Mutating an antibody Fv against a DUF4250 domain-containing protein

The target, a DUF4250 domain-containing protein from Aeromonadaceae: MDRAQLERMDTHMVLSILNEKLRIECDSLDALLSRYELDRGWLSARMAQIGYRYDSQSNQFRAA

The starting Fv, with its heavy and light variable domains: VH: QITLKESGPTLVKPTQTLTLTCTFSGFSVTSSGFGASWIRQPPGKALEWLALIRASDSQNNNPSLKSRLTVTKDTSKNQVVLTMTNMDPVDTATYYCARLTSDGYFDYWGQGTLVTVSS VL: DIQMTQSPSSLSTSVGDRVTITCRASQGIIDLLAWYQQKPGKAPKLLIYEASELASGVASRFSGSGSGTDFTFTISSLQPEDVATYFCQQTYSDTYTFGQGTKLEIK

Here is the predicted structure of the unmutated complex.
């Protein structure tokens, strides 16, 4: 998974993939960003387009 | 202790190509999560972000300058290199390198180097 | 590109005064904004990230607030060592942009 692949995907597909990685591979958003070389701003903006924000307590993007 | 140091010419002529080098100490340019940017500041004016490079050599350049900018890494010297073509007097500025966090802000900066573009 | 407009462009106040600087983004940027301090002849230093989070080692008199398009940076009690130019930066887009800066001086 890299930025270019995510840019070509539907945003709900991106949400699903990010939440899967957060469940299985990464204990935090910072770990996800570092591992996949993603920008917090870009990711946050992309998820905000569909009304989602990162929730640190569940370690998931949730509807806000 | 993480430090960054810019090096390169302080005077270039119009149309020449500028090459600047940023040397990292205390942190590897190949480390997971590595990011670095070049940022410039014309005298008395706002900072302008130029380009970034990551551990994987993934890059992004300011669209207004995209065709003039190339950023590369020299991992054997722990360096990031900016190349900027077709220099013009309006490009006179202090050039900084800075470490980019995954959050998009810059937590460590070099001292900066003033580059003057003049005939 | 997202334009960042700071206000005021310069400010002169007394030691102990409360200082307020504002930054406006040309579009919504959530809370993805940082504040930097730049002393004369030196590189910028990060003070605030994510609009309101204090960077490590930064004095508690510095604070930030806001979301969306309107952001505020505050020094609760101005100290002599706070003479500097202050910049905001948006981290929302791939093309990072900075405010024009606010030059802070002591009367």
């Amino acid at each position: 998974m890299d930025r270019a692949q995510l840019e070509r995907m539907d945003t709900h597909m991106v949400l699903s993939i990010l939440n899967e990685k957060l469940r299985i591979e990464c204990d935090s958003l910072d770990a996800l960003l570092s591992r996949y070389e993603l920008d917090r701003g870009w990711l946050s903006a992309r998820m905000a387009q569909i009304g989602y924000r990162y929730d640190s307590q569940s370690n998931q993007f949730r509807a806000a | 202790q993480i430090t960054l140091k810019e090096s390169g010419p302080t005077l270039v002529k119009p149309t020449q190509t500028l090459t600047l080098t940023c040397t990292f100490s205390g942190f590897s340019v190949t480390s997971s999560g590595f990011g670095a940017s070049w940022i410039r500041q014309p005298p008395g004016k706002a900072l302008e972000w130029l380009a970034l490079i990551r551990a994987s050599d993934s890059q992004n350049n300011n669209p207004s300058l995209k065709s003039r900018l190339t950023v590369t890494k020299d991992t054997s010297k722990n360096q990031v290199v900016l190349t900027m073509t077709n220099m013009d007097p309006v490009d006179t500025a202090t050039y900084y390198c800075a470490r980019l966090t995954s959050d998009g802000y810059f937590d460590y900066w070099g001292q900066g180097t003033l580059v003057t573009v003049s005939s | 590109d997202i334009q960042m407009t700071q206000s005021p462009s310069s400010l002169s106040t007394s030691v102990g005064d409360r200082v307020t600087i504002t930054c406006r983004a040309s579009q919504g940027i959530i809370d993805l904004l940082a504040w930097y301090q730049q002393k004369p002849g030196k590189a910028p230093k990060l003070l605030i990230y994510e609009a309101s989070e204090l960077a490590s080692g930064v004095a508690s008199r510095f604070s930030g607030s806001g979301s969306g398009t309107d952001f505020t940076f505050t020094i609760s009690s101005l100290q002599p060592e706070d003479v500097a130019t202050y910049f905001c930066q948006q981290t929302y887009s791939d093309t990072y942009t900075f405010g024009q800066g606010t030059k802070l001086e002591i009367k």

The modelled site included the target's loop residues E37, L38 and D39, and R53 on a strand. Target helices supplied the rest: R3, E7, D30, L33, S34, R40, G41, W42, S44, A45 and A48.

Binder residues are labelled heavy or light, and numbering is sequential along each chain rather than by an antibody scheme. All structures and binding effects were computed, not measured. Each step mutated the current lead, initially the starting Fv, whose placement on the target was uncertain.

1. Light Y96L, in CDR-L3, was predicted to bind worse than the current lead. Leucine kept a hydrophobic side chain but gave up tyrosine's ring and hydroxyl. Neither version could be placed reliably on the target, so the loss could not be traced to a contact.

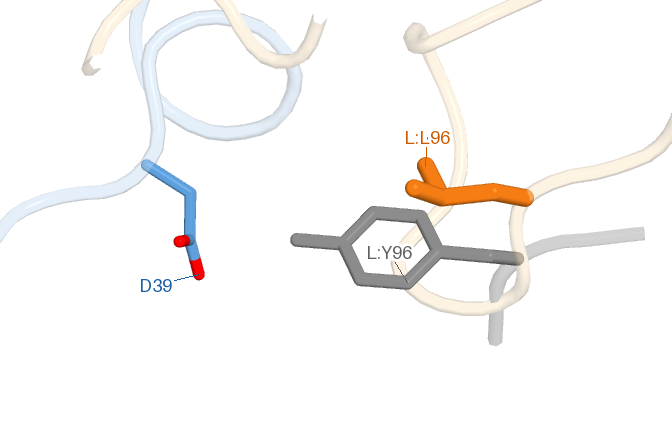
Light Y96L with target D39; in the close-ups, the old side chain is gray, the new one orange and target residues blue. The close-ups each come from a single predicted structure, whose polar contacts are dashed; the text goes by what most predictions agree on, which may be fewer bonds.

2. With light Y92H, also in CDR-L3, the binder was expected to bind about as strongly as the current lead. Histidine offered a smaller, more polar ring. The binding geometry remained unsettled, leaving no contacts to compare, and the tyrosine stayed.

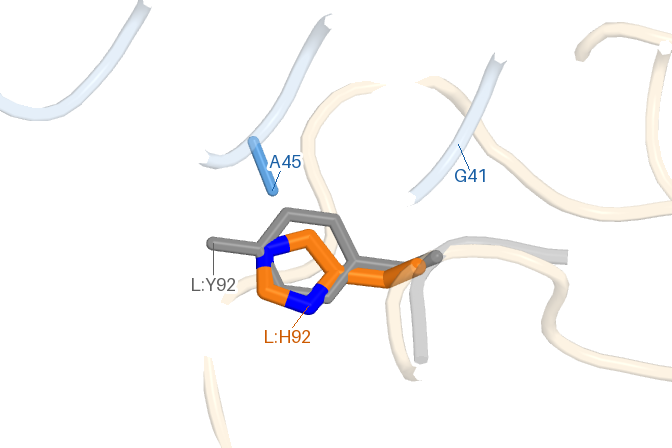
Light Y92H with target G41 and A45.

3. The binder with light T91R was predicted to underperform the current lead. A short, neutral CDR-L3 side chain became long and positively charged. Either bulk or charge could have been responsible, but there was no dependable model of the complex to tell them apart.

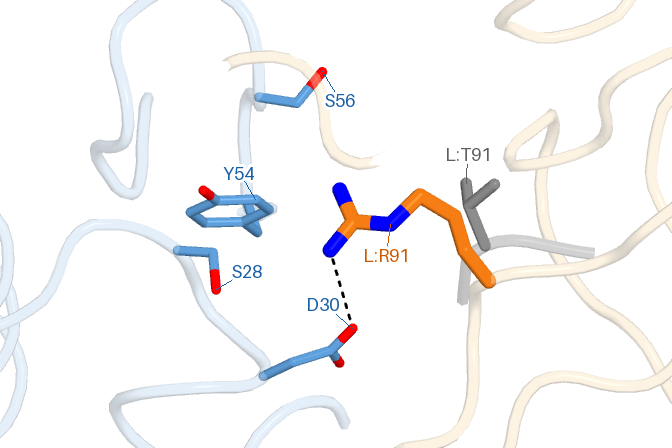
Light T91R with target S28, D30, Y54 and S56, with the old binder laid onto the new pose.

4. With light Y96N introduced, predicted affinity fell, and the placement was again uncertain. Polar asparagine and hydrophobic leucine had now both fallen short here. That suggested a use for tyrosine's size or ring, perhaps in supporting CDR-L3.

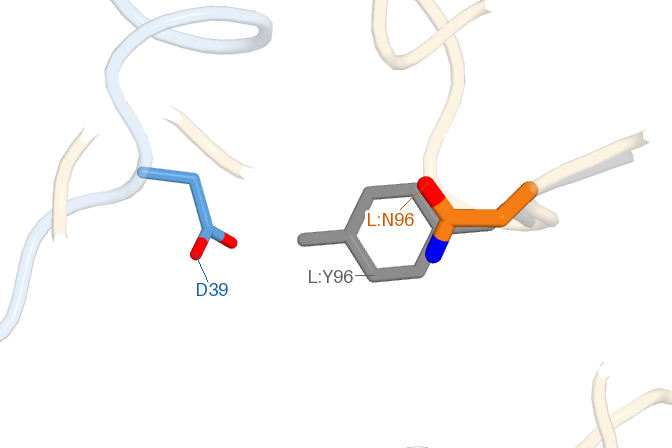
Light Y96N with target D39.

5. Against the target, the heavy A55S variant was computed to perform worse than the current lead. The mutation added only a hydroxyl to a small CDR-H2 side chain. No reliable contacts were available to explain the cost, and the starting Fv remained the current lead.

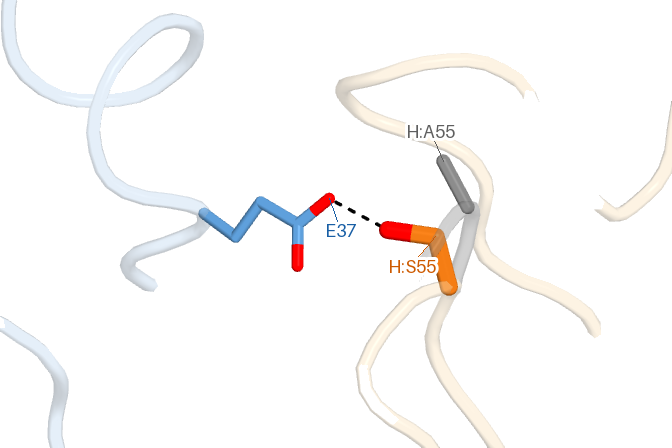
Heavy A55S with target E37.

6. Introduced into the current lead, light S93G produced a predicted gain in binding. The complex now had a well-defined geometry, in which the backbone of light G93, in CDR-L3, hydrogen-bonded to the backbone of target G41 and W42. Glycine has no side chain and can adopt backbone angles that other residues disfavor, so it may have let the loop settle against this helix. The mutation was carried forward.

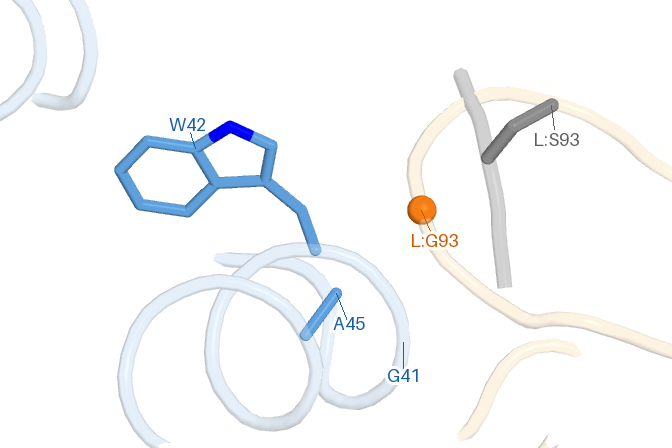
Light S93G with target G41, W42 and A45.

7. For light Y92E, the prediction was far worse binding. The tyrosine had rested against target A45, whereas the glutamate variant could no longer be placed with confidence. Alanine's methyl group offers a nonpolar surface to a ring but nothing to offset a carboxylate's charge. That could explain why glutamate was costly where histidine had been tolerated, although histidine was tried in an earlier background.

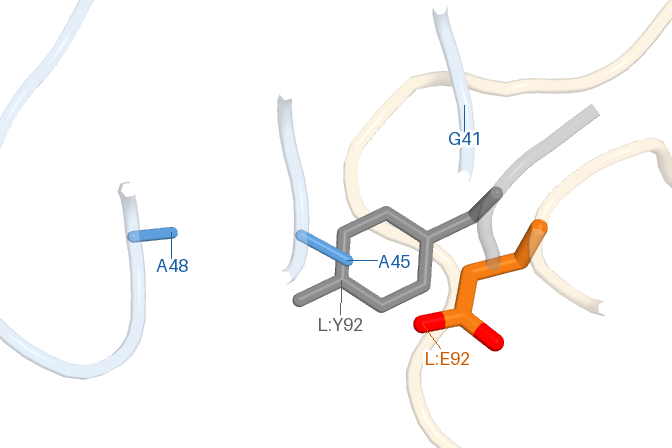
Light Y92E with target G41, A45 and A48.

8. Once mutated by heavy G35R, the binder was expected to bind far more strongly. The CDR-H1 glycine had made no consistent contact with the target. Arginine reached the target loop, forming a salt bridge with D39 and a hydrogen bond to the backbone of L38. Its length and positive charge plausibly suited this acidic stretch. Heavy R54 also came near the similarly charged target R3, but any repulsion was apparently outweighed. This variant became the current lead.

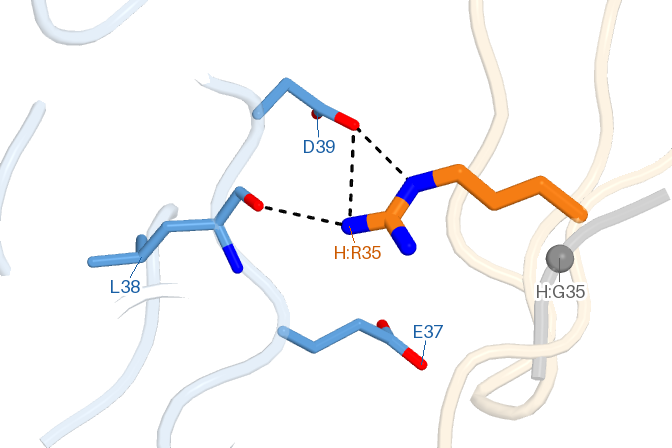
Heavy G35R with target E37, L38 and D39.

9. The binder with heavy S32M roughly matched the current lead in predicted binding. The CDR-H1 serine had only grazed target S34, while methionine packed against it. Covering a small polar residue with a hydrophobic side chain probably offered little benefit, and the mutation was not kept.

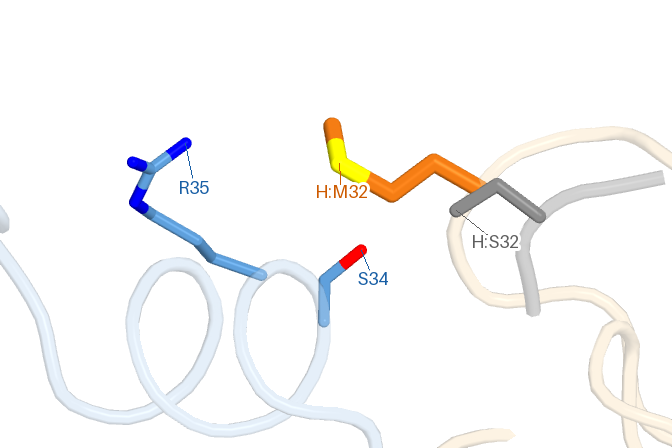
Heavy S32M with target S34 and target R35.

10. With heavy S102Q introduced, modelled affinity rose. The CDR-H3 serine had packed against target L33 and hydrogen-bonded, backbone to backbone, with target R40. Glutamine preserved those contacts and added hydrogen bonds to the backbone of target D30 and S34. Its longer side chain seemed to bring an amide within reach of helix atoms that serine had missed. The mutation joined the current lead.

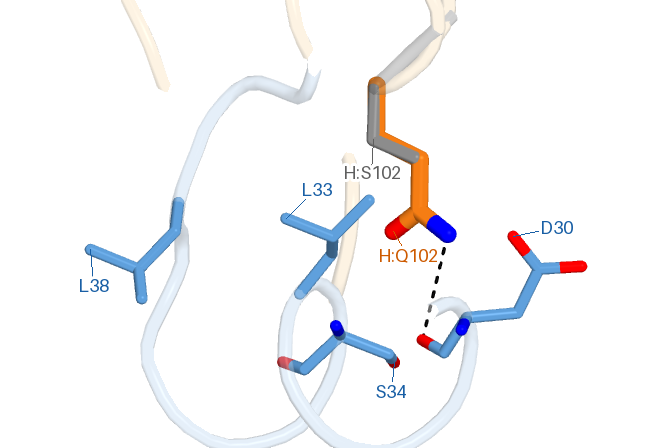
Heavy S102Q with target D30, L33, S34 and L38.

11. The heavy N60Q variant was predicted to perform about on par with the current lead. Lengthening this CDR-H2 side chain turned a glancing contact with target R3 into a hydrogen bond. Such a bond can be worth little when it replaces bonds to water or restrains flexible side chains, which may have happened here. Asparagine was retained.

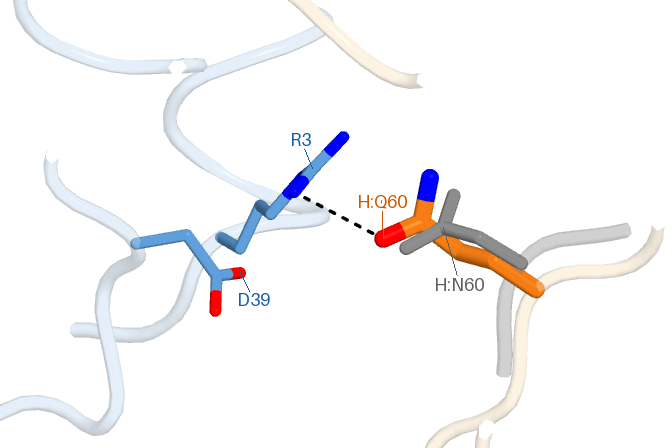
Heavy N60Q with target R3 and D39.

12. Introduced into the current lead, heavy R54N produced a large loss in predicted binding. The CDR-H2 arginine had lain against target E37 and formed a salt bridge with target D39, despite its closeness to target R3. Asparagine made no lasting contact. Nearby, heavy S56 lost its backbone and side-chain hydrogen bonds to target E37, while across the interface light E50 came close to the similarly negative target D30. In return, heavy S32 gained a hydrogen bond to target E37, and light D94 was no longer close to the like charge of target E7. Those changes apparently could not replace the arginine's hold on the acidic loop.

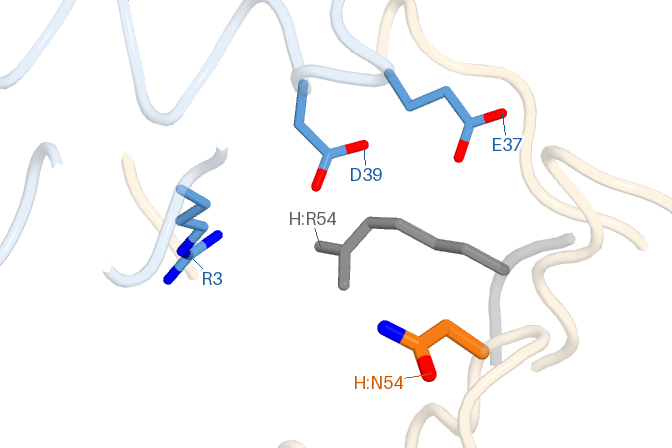
Heavy R54N with target R3, E37 and D39.

13. For light Y92F, the computed call was essentially no difference. Phenylalanine lay against target A45 as tyrosine had, so the hydroxyl appeared dispensable. Together with the histidine and glutamate results, this pointed to the ring as the useful feature. The current lead kept its tyrosine.

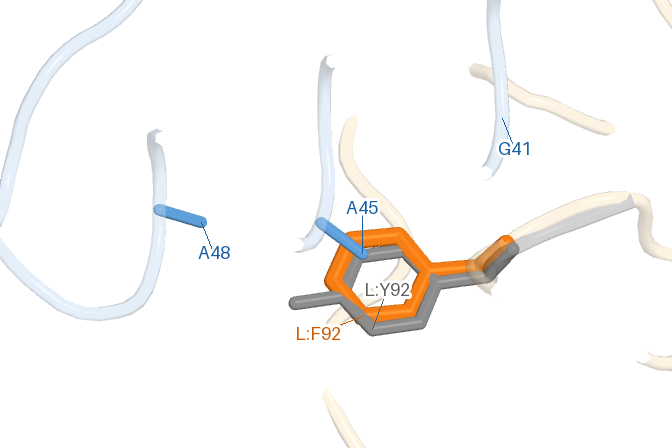
Light Y92F with target G41, A45 and A48.

14. With heavy R35L, the binder was expected to bind far less strongly. Leucine merely brushed target D39, giving up the salt bridge and the hydrogen bond to the backbone of target L38. Heavy Q102 also lost its hydrogen bond to the backbone of target D30. Since both glycine and leucine ranked far below arginine, the position seemed to need reach and positive charge, which hydrophobic bulk could not supply.

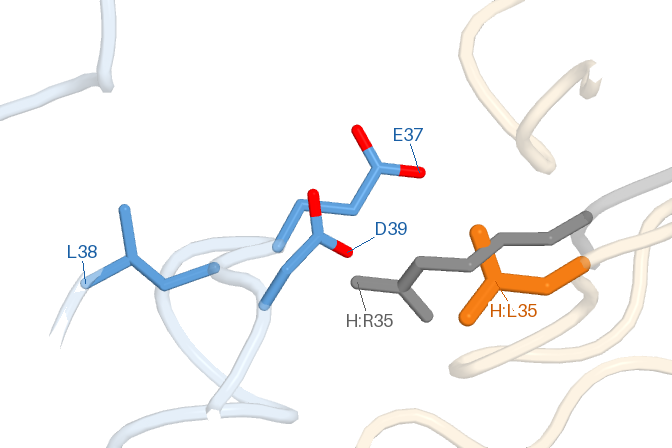
Heavy R35L with target E37, L38 and D39.

15. The binder with light E50D was predicted to roughly match the current lead. Either acidic side chain at this CDR-L2 position formed a salt bridge with target R40, suggesting that charge mattered more than length. Light L32 stopped packing against target R40, with no evident net cost. The mutation was not carried forward.

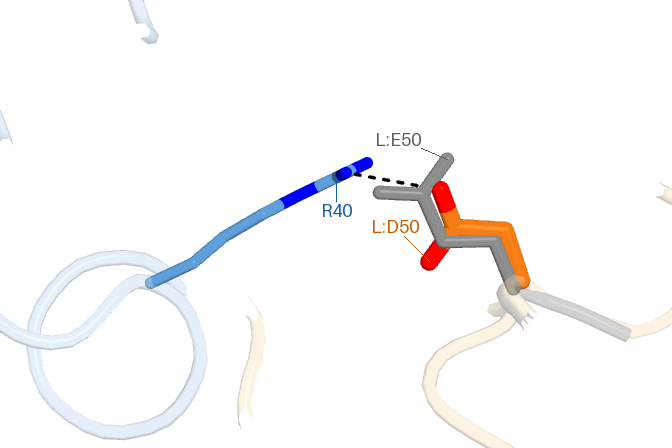
Light E50D with target R40.

The best design overall was the variant from step 10, which combined heavy G35R/S102Q with light S93G. It was predicted to bind far better than the starting Fv, and its interface was modelled with confidence.

Its sequence: VH: QITLKESGPTLVKPTQTLTLTCTFSGFSVTSSGFRASWIRQPPGKALEWLALIRASDSQNNNPSLKSRLTVTKDTSKNQVVLTMTNMDPVDTATYYCARLTQDGYFDYWGQGTLVTVSS VL: DIQMTQSPSSLSTSVGDRVTITCRASQGIIDLLAWYQQKPGKAPKLLIYEASELASGVASRFSGSGSGTDFTFTISSLQPEDVATYFCQQTYGDTYTFGQGTKLEIK

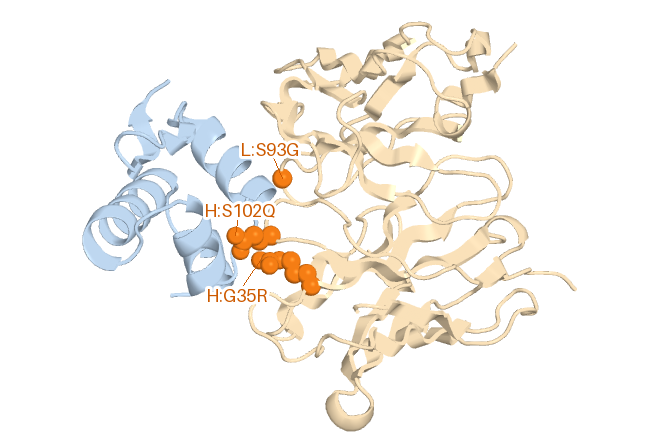
The whole final complex, with the target pale blue, the binder pale orange, and the side chains that differ from the start as orange spheres.

Taken together, the predictions favored long, positively charged side chains facing the target's acidic loop, E37 to D39. Heavy R35 and heavy R54 each formed a salt bridge with target D39, and heavy S56 hydrogen-bonded to target E37. Immediately beside that loop, target R40 paired with the opposite charge, supplied by heavy D103 and by either glutamate or aspartate at light position 50.

Along the target helices, the predictions favored glutamine at heavy position 102 to reach the backbone, glycine at light position 93 for backbone pairing, and an aromatic ring at light position 92 against target A45. Light I30 also packed against target S44 and R53, and light D94 formed a salt bridge with target R3. Like heavy S56 and heavy D103, these residues were never mutated, so their importance remained untested.

The predictions argued most strongly against shorter, neutral replacements for heavy R35 or heavy R54, and against glutamate at light position 92. Light Y96L, light Y96N, light T91R and heavy A55S were also disfavored in the starting background, for reasons the structures did not resolve. Extra contact alone was no guarantee of improvement, as methionine at heavy position 32 and glutamine at heavy position 60 each engaged the target more while leaving predicted binding about the same.